The target is bacterial 2-amino-4-hydroxy-6-hydroxymethyldihydropteridine pyrophosphokinase, an enzyme of folate synthesis. The site is a helical face of nonpolar side chains and lysines, together with the loops around it.

Target sequence: MTQTYLLLGGNVGRREKYLEKARRAIAGWPKSRLQRFSSIRETAPAGGVSKRFFLNQAAALLTDLKPMALLIWAKKTELELGRRRRERWGPREIDIDILLYGDQTIDHPFLQIPHPRLPERPFIKPLLAEAGL

The starting design is a 92-residue minibinder: DDDDSDRLFLFIEVGGHDFAVLIQRKDDRYRITLYVMEDDGDVRLIPVIEVPEDDDLSDPFEELAEKLKEVVGDDDDDEIEKILTKLIRLLR

This is the structural model for those sequences.
């Protein structure tokens, strides 16, 4: 199994409930074992002035899913939990980002690991530490 | 998400099989990658199809239909045609 780290986020609706649903869905992913997750941290959206704050939570996952299978399961879960009819740049019930996949560097058109937003978002490192990194 | 206009994930079910359809817009072309979702949770890659953005989509989408039929068989032609019609509308 490969040690992976995910970032769960949401900025619309009952945000804590969507995070709980995401954790439950991820725990049911094939060939995977959800190990630990961080506390939930609220952040402002990019651009400063905002109506919609994000809740964020890191999760540690052991998986035998290959990177593209893991991505596809993450996108499938986002759709099932409520992303299906929303604008791509608007409010989101849930995002599931793959931050790290073992020690691999991946540069695929649909998947970049380490996630390119890691250096841009300093709130993520403390969450990863809480999840065991 | 700076890729929303250039990247799209779609999930379709046809003939008892689940597919993930990954569409990337780059250099005035669409690149369509198909994955079959297997029962054990793995995915199997089906070859990439490239389509010019401004061109007739009929021939490339006939190739996509043939790839889908290779997985599901010929009994689902009407369902495949409906899916392809929706994809064409989405890409216009």
């Amino acid at each position: 199994m490969t040690q992976t780290y995910l970032l769960l986020g949401g900025n619309v609706g009952r945000r804590e409930k969507y995070l709980e649903k995401a954790r439950r869905a991820i725990a049911g992913w094939p060939k995977s074992r959800l190990q630990r997750f961080s506390s939930i941290r609220e952040t402002a959206p990019a651009g400063g002035v905002s109506k919609r704050f994000f809740l964020n939570q890191a999760a540690a996952l052991l998986t035998d899913l290959k990177p593209m299978a893991l991505l596809i399961w993450a996108k499938k879960t986002e759709l099932e939990l409520g992303r299906r009819r929303r604008e791509r740049w608007g409010p989101r019930e849930i995002d599931i980002d793959i931050l790290l996949y073992g020690d691999q560097t991946i540069d695929h058109p649909f998947l970049q690991i380490p996630h390119p937003r890691l250096p841009e978002r300093p709130f993520i490192k403390p969450l990863l530490a809480e999840a065991g990194l | 998400d700076d890729d929303d206009s250039d990247r799209l994930f779609l999930f379709i079910e046809v003939g008892g099989h689940d597919f993930a359809v990954l569409i990337q817009r780059k250099d005035d072309r669409y690149r369509i990658t198909l994955y079959v979702m297997e029962d054990d949770g793995d995915v199997r890659l089906i070859p990439v199809i490239e389509v010019p953005e401004d061109d007739d989509l009929s021939d490339p989408f006939e190739e996509l239909a043939e790839k889908l039929k290779e997985v599901v068989g010929d009994d689902d032609d009407d369902e495949i045609e409906k899916i392809l019609t929706k994809l064409i509308r989405l890409l216009r």

The binder lays a four-stranded sheet over the target helix that carries Met68, Leu71, Ile72, Trp73, Lys75, Lys76 and Leu79. Target Pro109 and Phe110 border one side of this patch, and target Lys31 the other. All structures and outcomes here are computed, not measured, and may be mistaken. Each trial makes substitutions in the current lead, the best binder so far, which at first is the starting design.

Problem 1. Binder Asp1 forms a salt bridge with target Arg92, and the Gly41 backbone hydrogen-bonds to target Trp73. If Asp1Glu + Gly41Ser were the only difference from the current lead, would binding remain the same?

Solution. No, it is predicted to decrease greatly. Glu1 has no steady partner, and Ser41 bonds to target Lys31 instead of Trp73. The binder shifts, and its Met37 leaves target Trp73 and Lys76. The original fit may have no room for a side chain at position 41.

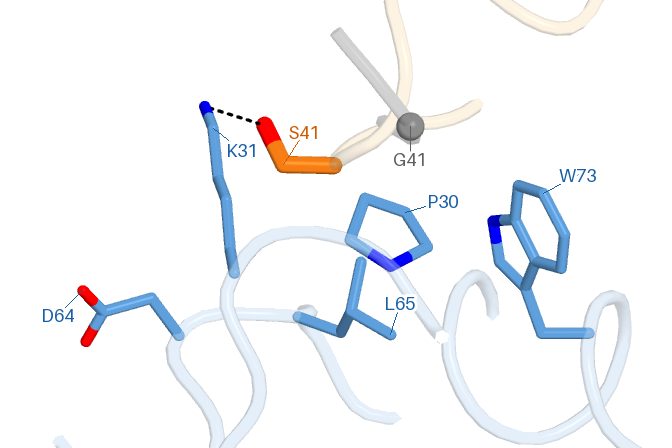
Gly41Ser, with the old residue gray, the new one orange, and target Pro30, Lys31, Asp64, Leu65 and Trp73 blue. Here and below, any dashes link polar atoms that lie close in one sampled model; the description keeps to bonds found in a majority of the models.

Problem 2. Binder Phe11 rests on target Ile72, Lys75, Lys76 and Leu79, and Met37 on target Ile72, Trp73 and Lys76. Would the binder bind better or worse after Phe11Tyr + Met37Tyr?

Solution. Worse, by prediction. Tyr37 keeps the methionine's partners, but Tyr11 retains only Lys76, and binder Phe9 slides from target Leu71 and Phe110 toward Lys76. Two larger side chains may crowd the same stretch of helix.

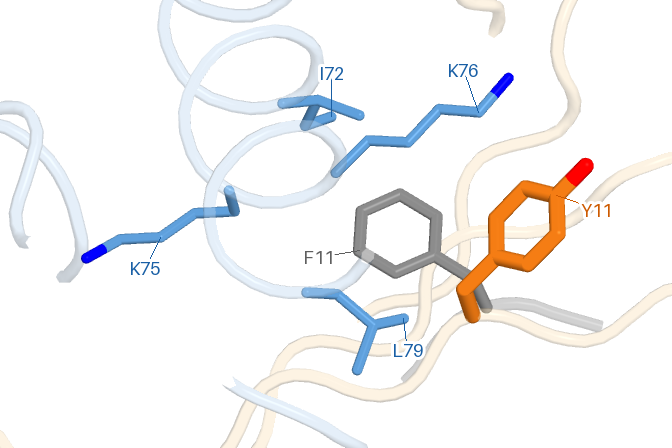
Phe11Tyr beside target Ile72, Lys75, Lys76 and Leu79.

Problem 3. Binder Phe9 touches target Leu71, Lys75 and Phe110, while Asp1 pairs with target Arg92. Can the Asp1Asn + Phe9Leu variant out-bind the current lead?

Solution. No, it ties in the prediction. The salt bridge disappears, and Leu9 keeps Lys75 and Phe110. A smaller nonpolar side chain seems adequate here, and the terminal charge pair appears dispensable.

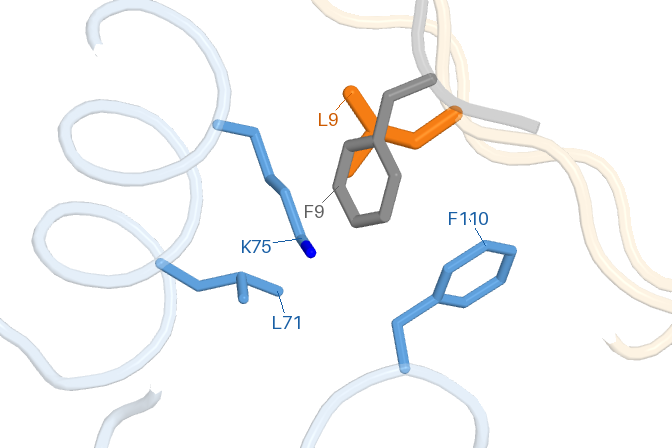
Phe9Leu beside target Leu71, Lys75 and Phe110.

Problem 4. Binder Val51, in a loop, and Leu90, in the second helix, make no lasting contact with the target. In the computational model, does Val51Asn + Leu90Glu tighten or loosen the complex?

Solution. It tightens the modelled complex, and this variant becomes the current lead. Neither new polar residue engages the target, so the contacts do not explain the gain.

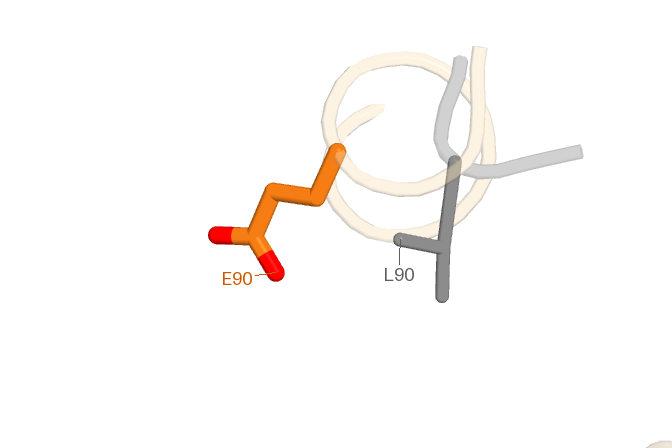
Leu90Glu, with no target residue close enough to draw.

Problem 5. In the new lead, binder Asp2 has no steady partner, Phe9 touches target Leu71, Lys75 and Phe110, and Tyr35 lies on target Met68 and Ile72. Is the Asp2Glu + Phe9Lys + Tyr35Phe variant predicted to be the better binder here?

Solution. No, it is predicted worse. Glu2 stays free and Phe35 keeps the same partners. Lys9 gains a salt bridge with target Glu78, but leaves Leu71 and Phe110 and brings positive charge near Lys75. Repulsion and lost nonpolar packing probably outweigh the new pair.

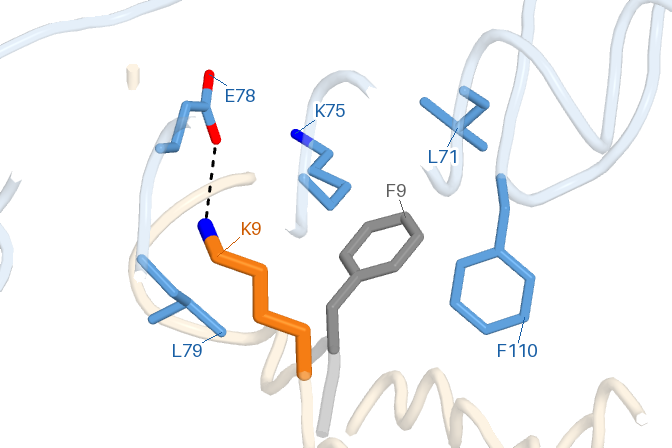
Phe9Lys among target Leu71, Lys75, Glu78, Leu79 and Phe110.

Problem 6. Binder Asp4 and Leu87 do not engage the target in the current lead, whereas Phe9 spans target Leu71, Lys75 and Phe110. Would binding remain the same with Asp4Thr + Phe9Tyr + Leu87Ile?

Solution. Yes, it is expected to stay about the same. Thr4 and Ile87 find no partners. Tyr9 loses Leu71 but holds Lys75 and Phe110, so its ring likely does much the same job.

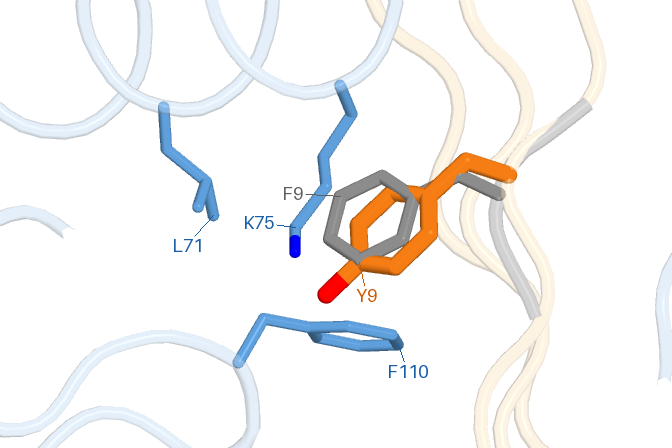
Phe9Tyr beside target Leu71, Lys75 and Phe110.

Problem 7. Binder Arg25, on the second strand, and Glu90 and Leu91, in the second helix, lack steady target contacts. Can Arg25Lys + Glu90Ile + Leu91Val out-bind the current lead?

Solution. Yes, it is predicted to, and all three substitutions are carried forward. None makes a lasting contact, although binder Arg31 now meets target Pro109. The benefit may be indirect and cannot be assigned to one substitution.

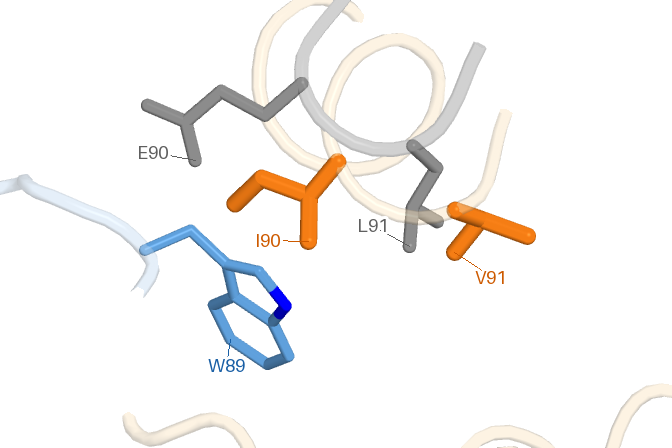
Glu90Ile + Leu91Val, shown with target Trp89.

Problem 8. Binder Phe11 covers target Ile72, Lys75, Lys76 and Leu79, while binder Leu22 and Arg31 touch target Phe110 and Pro109, respectively. Would binding be better or worse after Phe11Arg + Leu22Gln + Arg31Gln?

Solution. Far worse, by prediction. The binder cannot be placed reliably, so its new contacts are unknown. Plausibly, arginine is unwelcome beside two target lysines, and polar glutamine suits Phe110 less than leucine does.

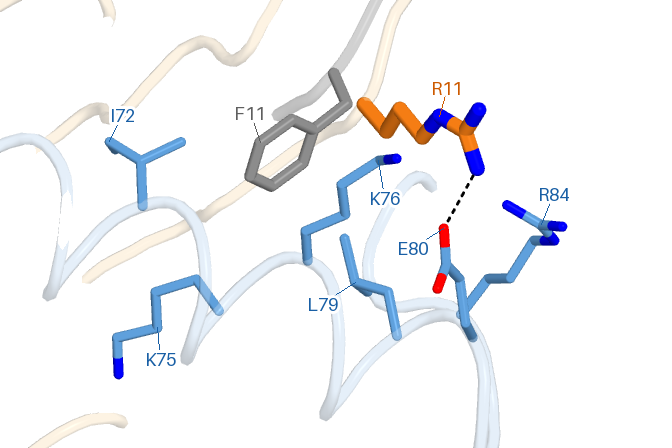
Phe11Arg with target Ile72, Lys75, Lys76, Leu79, Glu80 and Arg84.

Problem 9. Binder Met37 lies against target Ile72, Trp73 and Lys76, the Gly41 backbone bonds to that same Trp73, and Ile90 has no partner. In the model, does Met37Lys + Gly41Gln + Ile90Phe tighten or loosen the complex?

Solution. It loosens the modelled complex greatly. Lys37 loses contact, Gln41 moves to target Lys31, Asp64 and the Lys66 backbone, and Phe90 meets target Arg88. In this shifted pose, binder Arg7 loses its bond to target Pro109, and Phe9 leaves target Leu71 and Phe110. The new contacts apparently cannot replace the central ones.

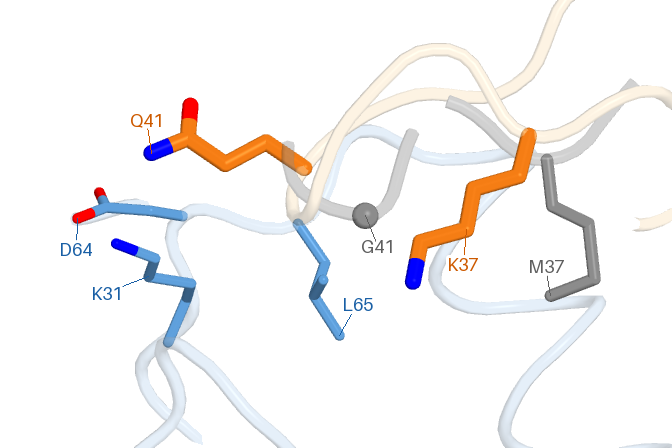
Gly41Gln + Met37Lys near target Lys31, Asp64 and Leu65, with the old binder laid onto the new pose.

Problem 10. Binder Leu22 touches target Phe110, Asp42 pairs with target Lys31, and Val43 sits on target Ala69 and Ile72. Is Leu22Ile + Asp42Glu + Val43Tyr predicted to give the better binder?

Solution. No, it is predicted comparable. All three keep their partners. Glu42 adds target Leu65 and Lys66, and Tyr43 adds target Trp73. Losses elsewhere, including binder Phe9 against target Phe110 and Met37 against target Ile72, may cancel these gains.

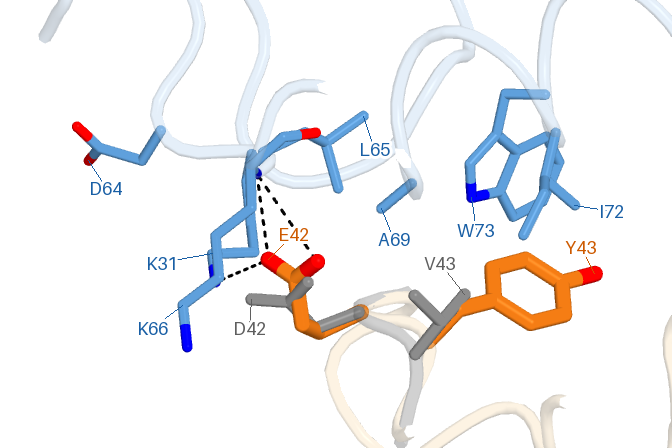
Asp42Glu + Val43Tyr near target Lys31, Leu65, Lys66, Ala69, Ile72 and Trp73.

Problem 11. Binder Asp3 has no steady partner, Arg7 bonds to the target Pro109 backbone and leans on Phe110, and Phe9 touches target Leu71, Lys75 and Phe110. Would binding remain the same with Asp3Tyr + Arg7Tyr + Phe9Asp?

Solution. No, it is predicted to decrease. Tyr3 stays free, and Tyr7 keeps Phe110 without the hydrogen bond. Asp9 pairs with Lys75 but approaches the like charge of target Glu78 and gives up the nonpolar partners. With both charges nearby on the target, either charge at position 9 seems to meet repulsion.

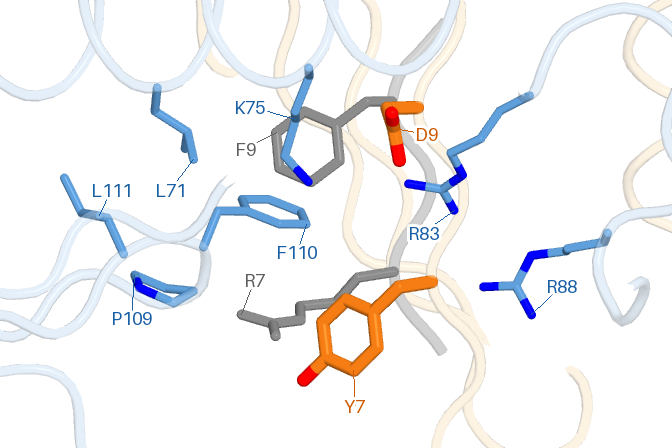
Phe9Asp + Arg7Tyr near target Leu71, Lys75, Pro109 and Phe110.

Problem 12. Binder Phe11 covers target Ile72, Lys75, Lys76 and Leu79, while Thr33 only grazes target Phe110. Would the binder bind better or worse after Phe11Val + Thr33Leu?

Solution. Neither, predicted binding is similar. Val11 reaches just Lys76 and Leu79, while Leu33 settles against Phe110. Packing gained in one place may offset packing lost in the other.

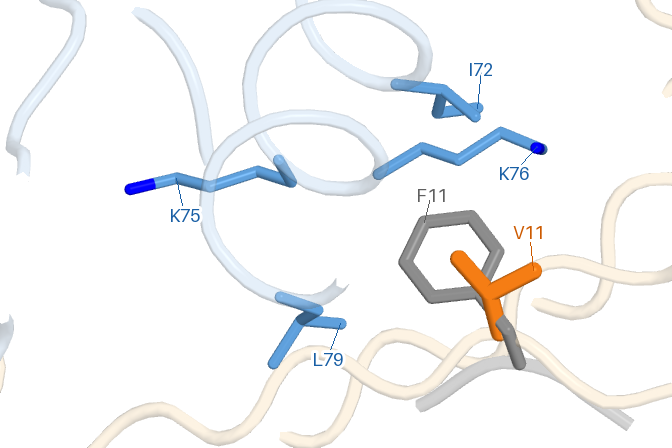
Phe11Val beside target Ile72, Lys75, Lys76 and Leu79.

Problem 13. Binder Ile23 brushes target Phe110, binder Arg31 touches target Pro109, and Asp40 forms a salt bridge with target Lys31. Can Ile23Phe + Arg31Phe + Asp40Trp out-bind the current lead?

Solution. No, it falls far short in the prediction. Phe23 remains marginal, Phe31 loses Pro109, and Trp40 merely skims target Pro30 and Lys31. The large rings seem to find nothing to fill in exchange for the lost contacts.

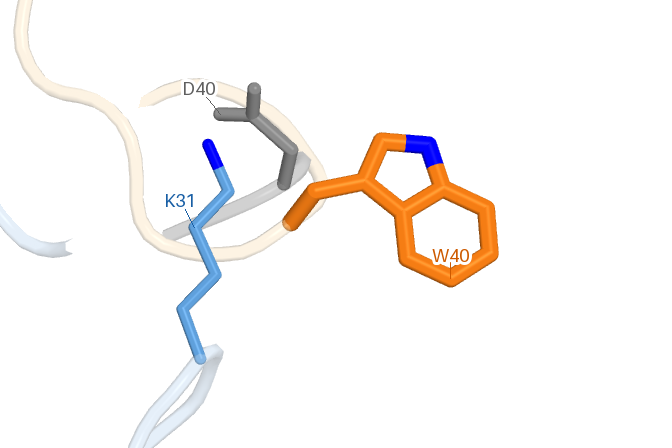
Asp40Trp beside target Lys31.

Problem 14. Binder Gln24 rests on target Phe110, and the Gly41 backbone bonds to target Trp73. In the model, does Gln24Arg + Gly41Asp tighten or loosen the complex?

Solution. The modelled complex becomes much looser. Arg24 loses contact. Asp41 trades Trp73 for target Lys31, Leu65 and the Lys66 backbone, while binder Asp40 and Asp42 lose their salt bridges to Lys31. Serine, glutamine and aspartate at position 41 all accompany a lost Trp73 bond and a large drop, which suggests a need for glycine, though none is tested alone.

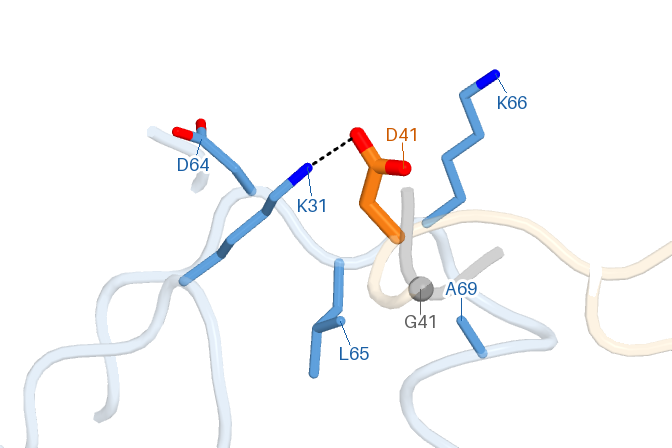
Gly41Asp near target Lys31, Leu65 and Lys66, with the old binder laid onto the new pose.

Problem 15. Binder Phe11 lies across target Ile72, Lys75, Lys76 and Leu79, and Asp40 pairs with target Lys31. Is the Phe11Asp + Asp40Leu variant predicted to be the better binder?

Solution. No, it is predicted worse. Asp11 makes only a salt bridge with Lys76, and Leu40 hardly reaches the target. Binder Phe9 moves onto the vacated patch, leaving target Leu71 and Phe110. The new charge pair probably cannot repay the loss of both the ring and the Lys31 bridge.

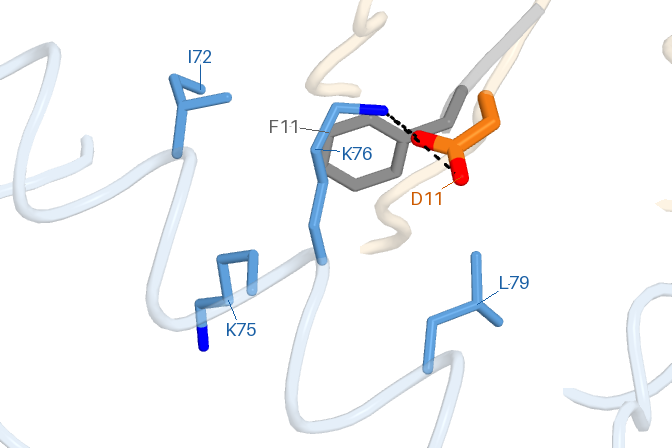
Phe11Asp beside target Ile72, Lys75, Lys76 and Leu79.

Problem 16. Binder Phe11 covers that same patch, and Val43 touches target Ala69 and Ile72. If Phe11Tyr + Val43Ala were the only difference from the current lead, would binding remain the same?

Solution. Yes, it is expected to be about the same. Tyr11 holds Ile72 and Lys76, Ala43 keeps Ala69, and binder Phe9 shifts onto target Ile72 and Leu79, perhaps compensating. The decline in trial 2 may therefore reflect Met37Tyr or the two tyrosines together.

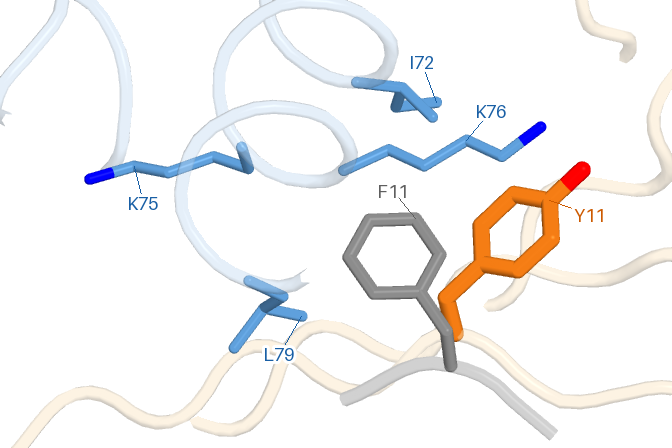
Phe11Tyr with target Ile72, Lys75, Lys76 and Leu79.

Problem 17. In the current lead, binder Asp1 pairs with target Arg121, Arg7 holds target Pro109 and Phe110, and Met37 touches target Ile72, Trp73 and Lys76. Would binding be better or worse after Asp1His + Arg7Met + Met37Tyr?

Solution. Far worse, by prediction. His1 exchanges the salt bridge for contacts with target Asp95 and Asp97. Met7 keeps Phe110, but its side chain cannot donate a hydrogen bond to Pro109, and Tyr37 loses Lys76. Any of these losses could contribute.

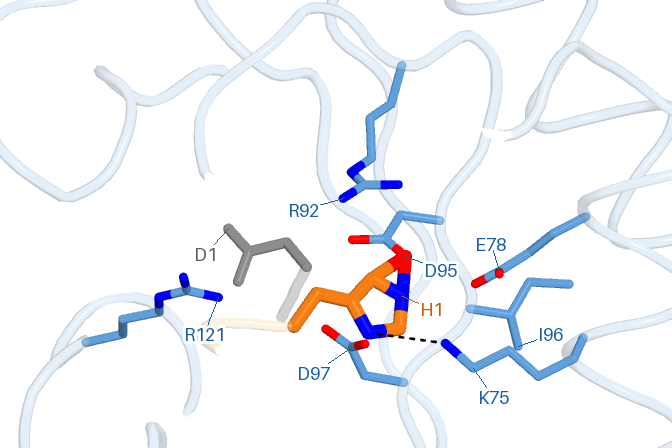
Asp1His near target Arg92, Asp95, Asp97 and Arg121.

Problem 18. Binder Arg7 and Leu22 both touch target Phe110, and Arg7 also bonds to the target Pro109 backbone. Can Arg7Thr + Leu22Ala out-bind the current lead?

Solution. No, it is predicted to fall short. Both shorter side chains still reach Phe110, but the hydrogen bond is gone. Its loss, shared with the tyrosine and methionine variants at position 7, is a likely cause, perhaps along with thinner packing.

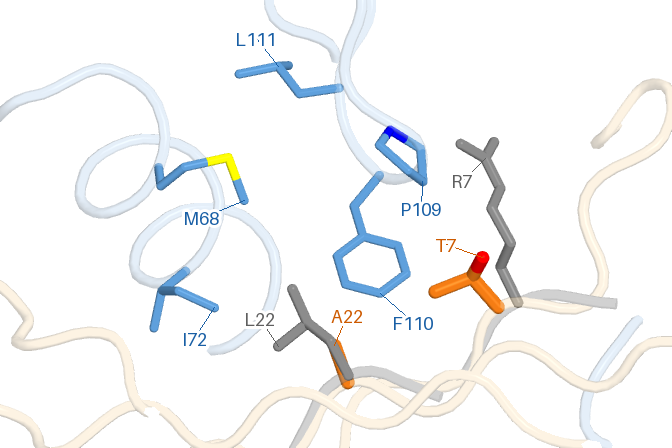
Arg7Thr + Leu22Ala near target Met68, Ile72, Pro109, Phe110 and Leu111.

Problem 19. Binder Thr33 grazes target Phe110, Asp42 pairs with target Lys31, and Glu62, in the first helix, has no steady partner. In the model, does Thr33Ile + Asp42Glu + Glu62Ser tighten or loosen the complex?

Solution. It tightens the modelled complex, and this variant becomes the current lead. Ile33 sits against Phe110, while the longer Glu42 leaves Lys31 to lie along target Leu65 and Lys66 and bond to the Lys66 backbone. Ser62 stays free. A closer fit on both flanks may explain the gain, but similar contacts accompany ties in trials 10 and 12, so no single substitution earns the credit.

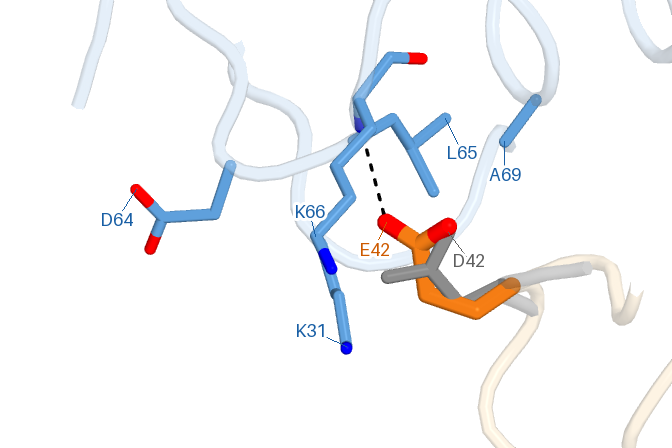
Asp42Glu near target Lys31, Asp64, Leu65, Lys66 and Ala69.

The design from trial 19 is the best overall and is predicted to bind far better than the start. It carries Arg25Lys + Thr33Ile + Asp42Glu + Val51Asn + Glu62Ser + Leu90Ile + Leu91Val.

Final sequence: DDDDSDRLFLFIEVGGHDFAVLIQKKDDRYRIILYVMEDDGEVRLIPVIENPEDDDLSDPFSELAEKLKEVVGDDDDDEIEKILTKLIRIVR

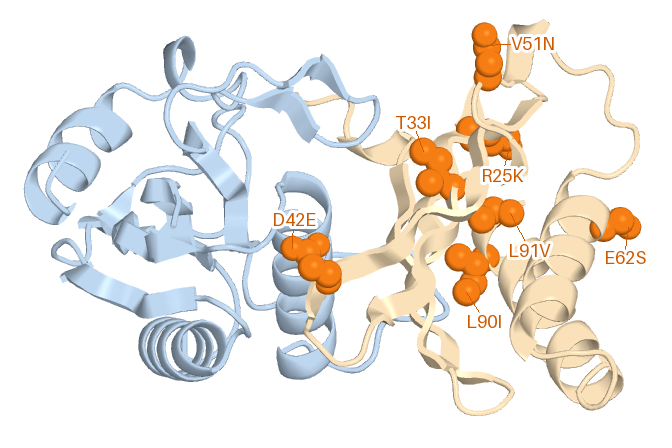
The final complex, with the target pale blue, the binder pale orange, and side chains that differ from the start as orange spheres.

Every trial combines substitutions, and some gains arise away from the interface, so the lessons for single positions are inferences. The predictions favor a largely nonpolar sheet over the target helix, built on binder Phe9, Phe11, Tyr35, Met37 and Val43. Position 9 appears to tolerate leucine or tyrosine, and position 11 valine or tyrosine, depending on the accompanying changes. At target Pro109 and Phe110, the predictions favor binder Arg7 as a hydrogen-bond donor, with branched nonpolar side chains at 22 and 33. On the other flank they favor binder Gly41 bonded to target Trp73, between acidic residues at 40 and 42 that reach target Lys31 and the Lys66 backbone.

The predictions argue against charges at binder positions 9 and 11, even where a salt bridge forms, and against lysine or tyrosine at 37. They also disfavor replacing Arg7, adding a side chain at 41, and exchanging the charged edge residues at 31 and 40 for bulky rings.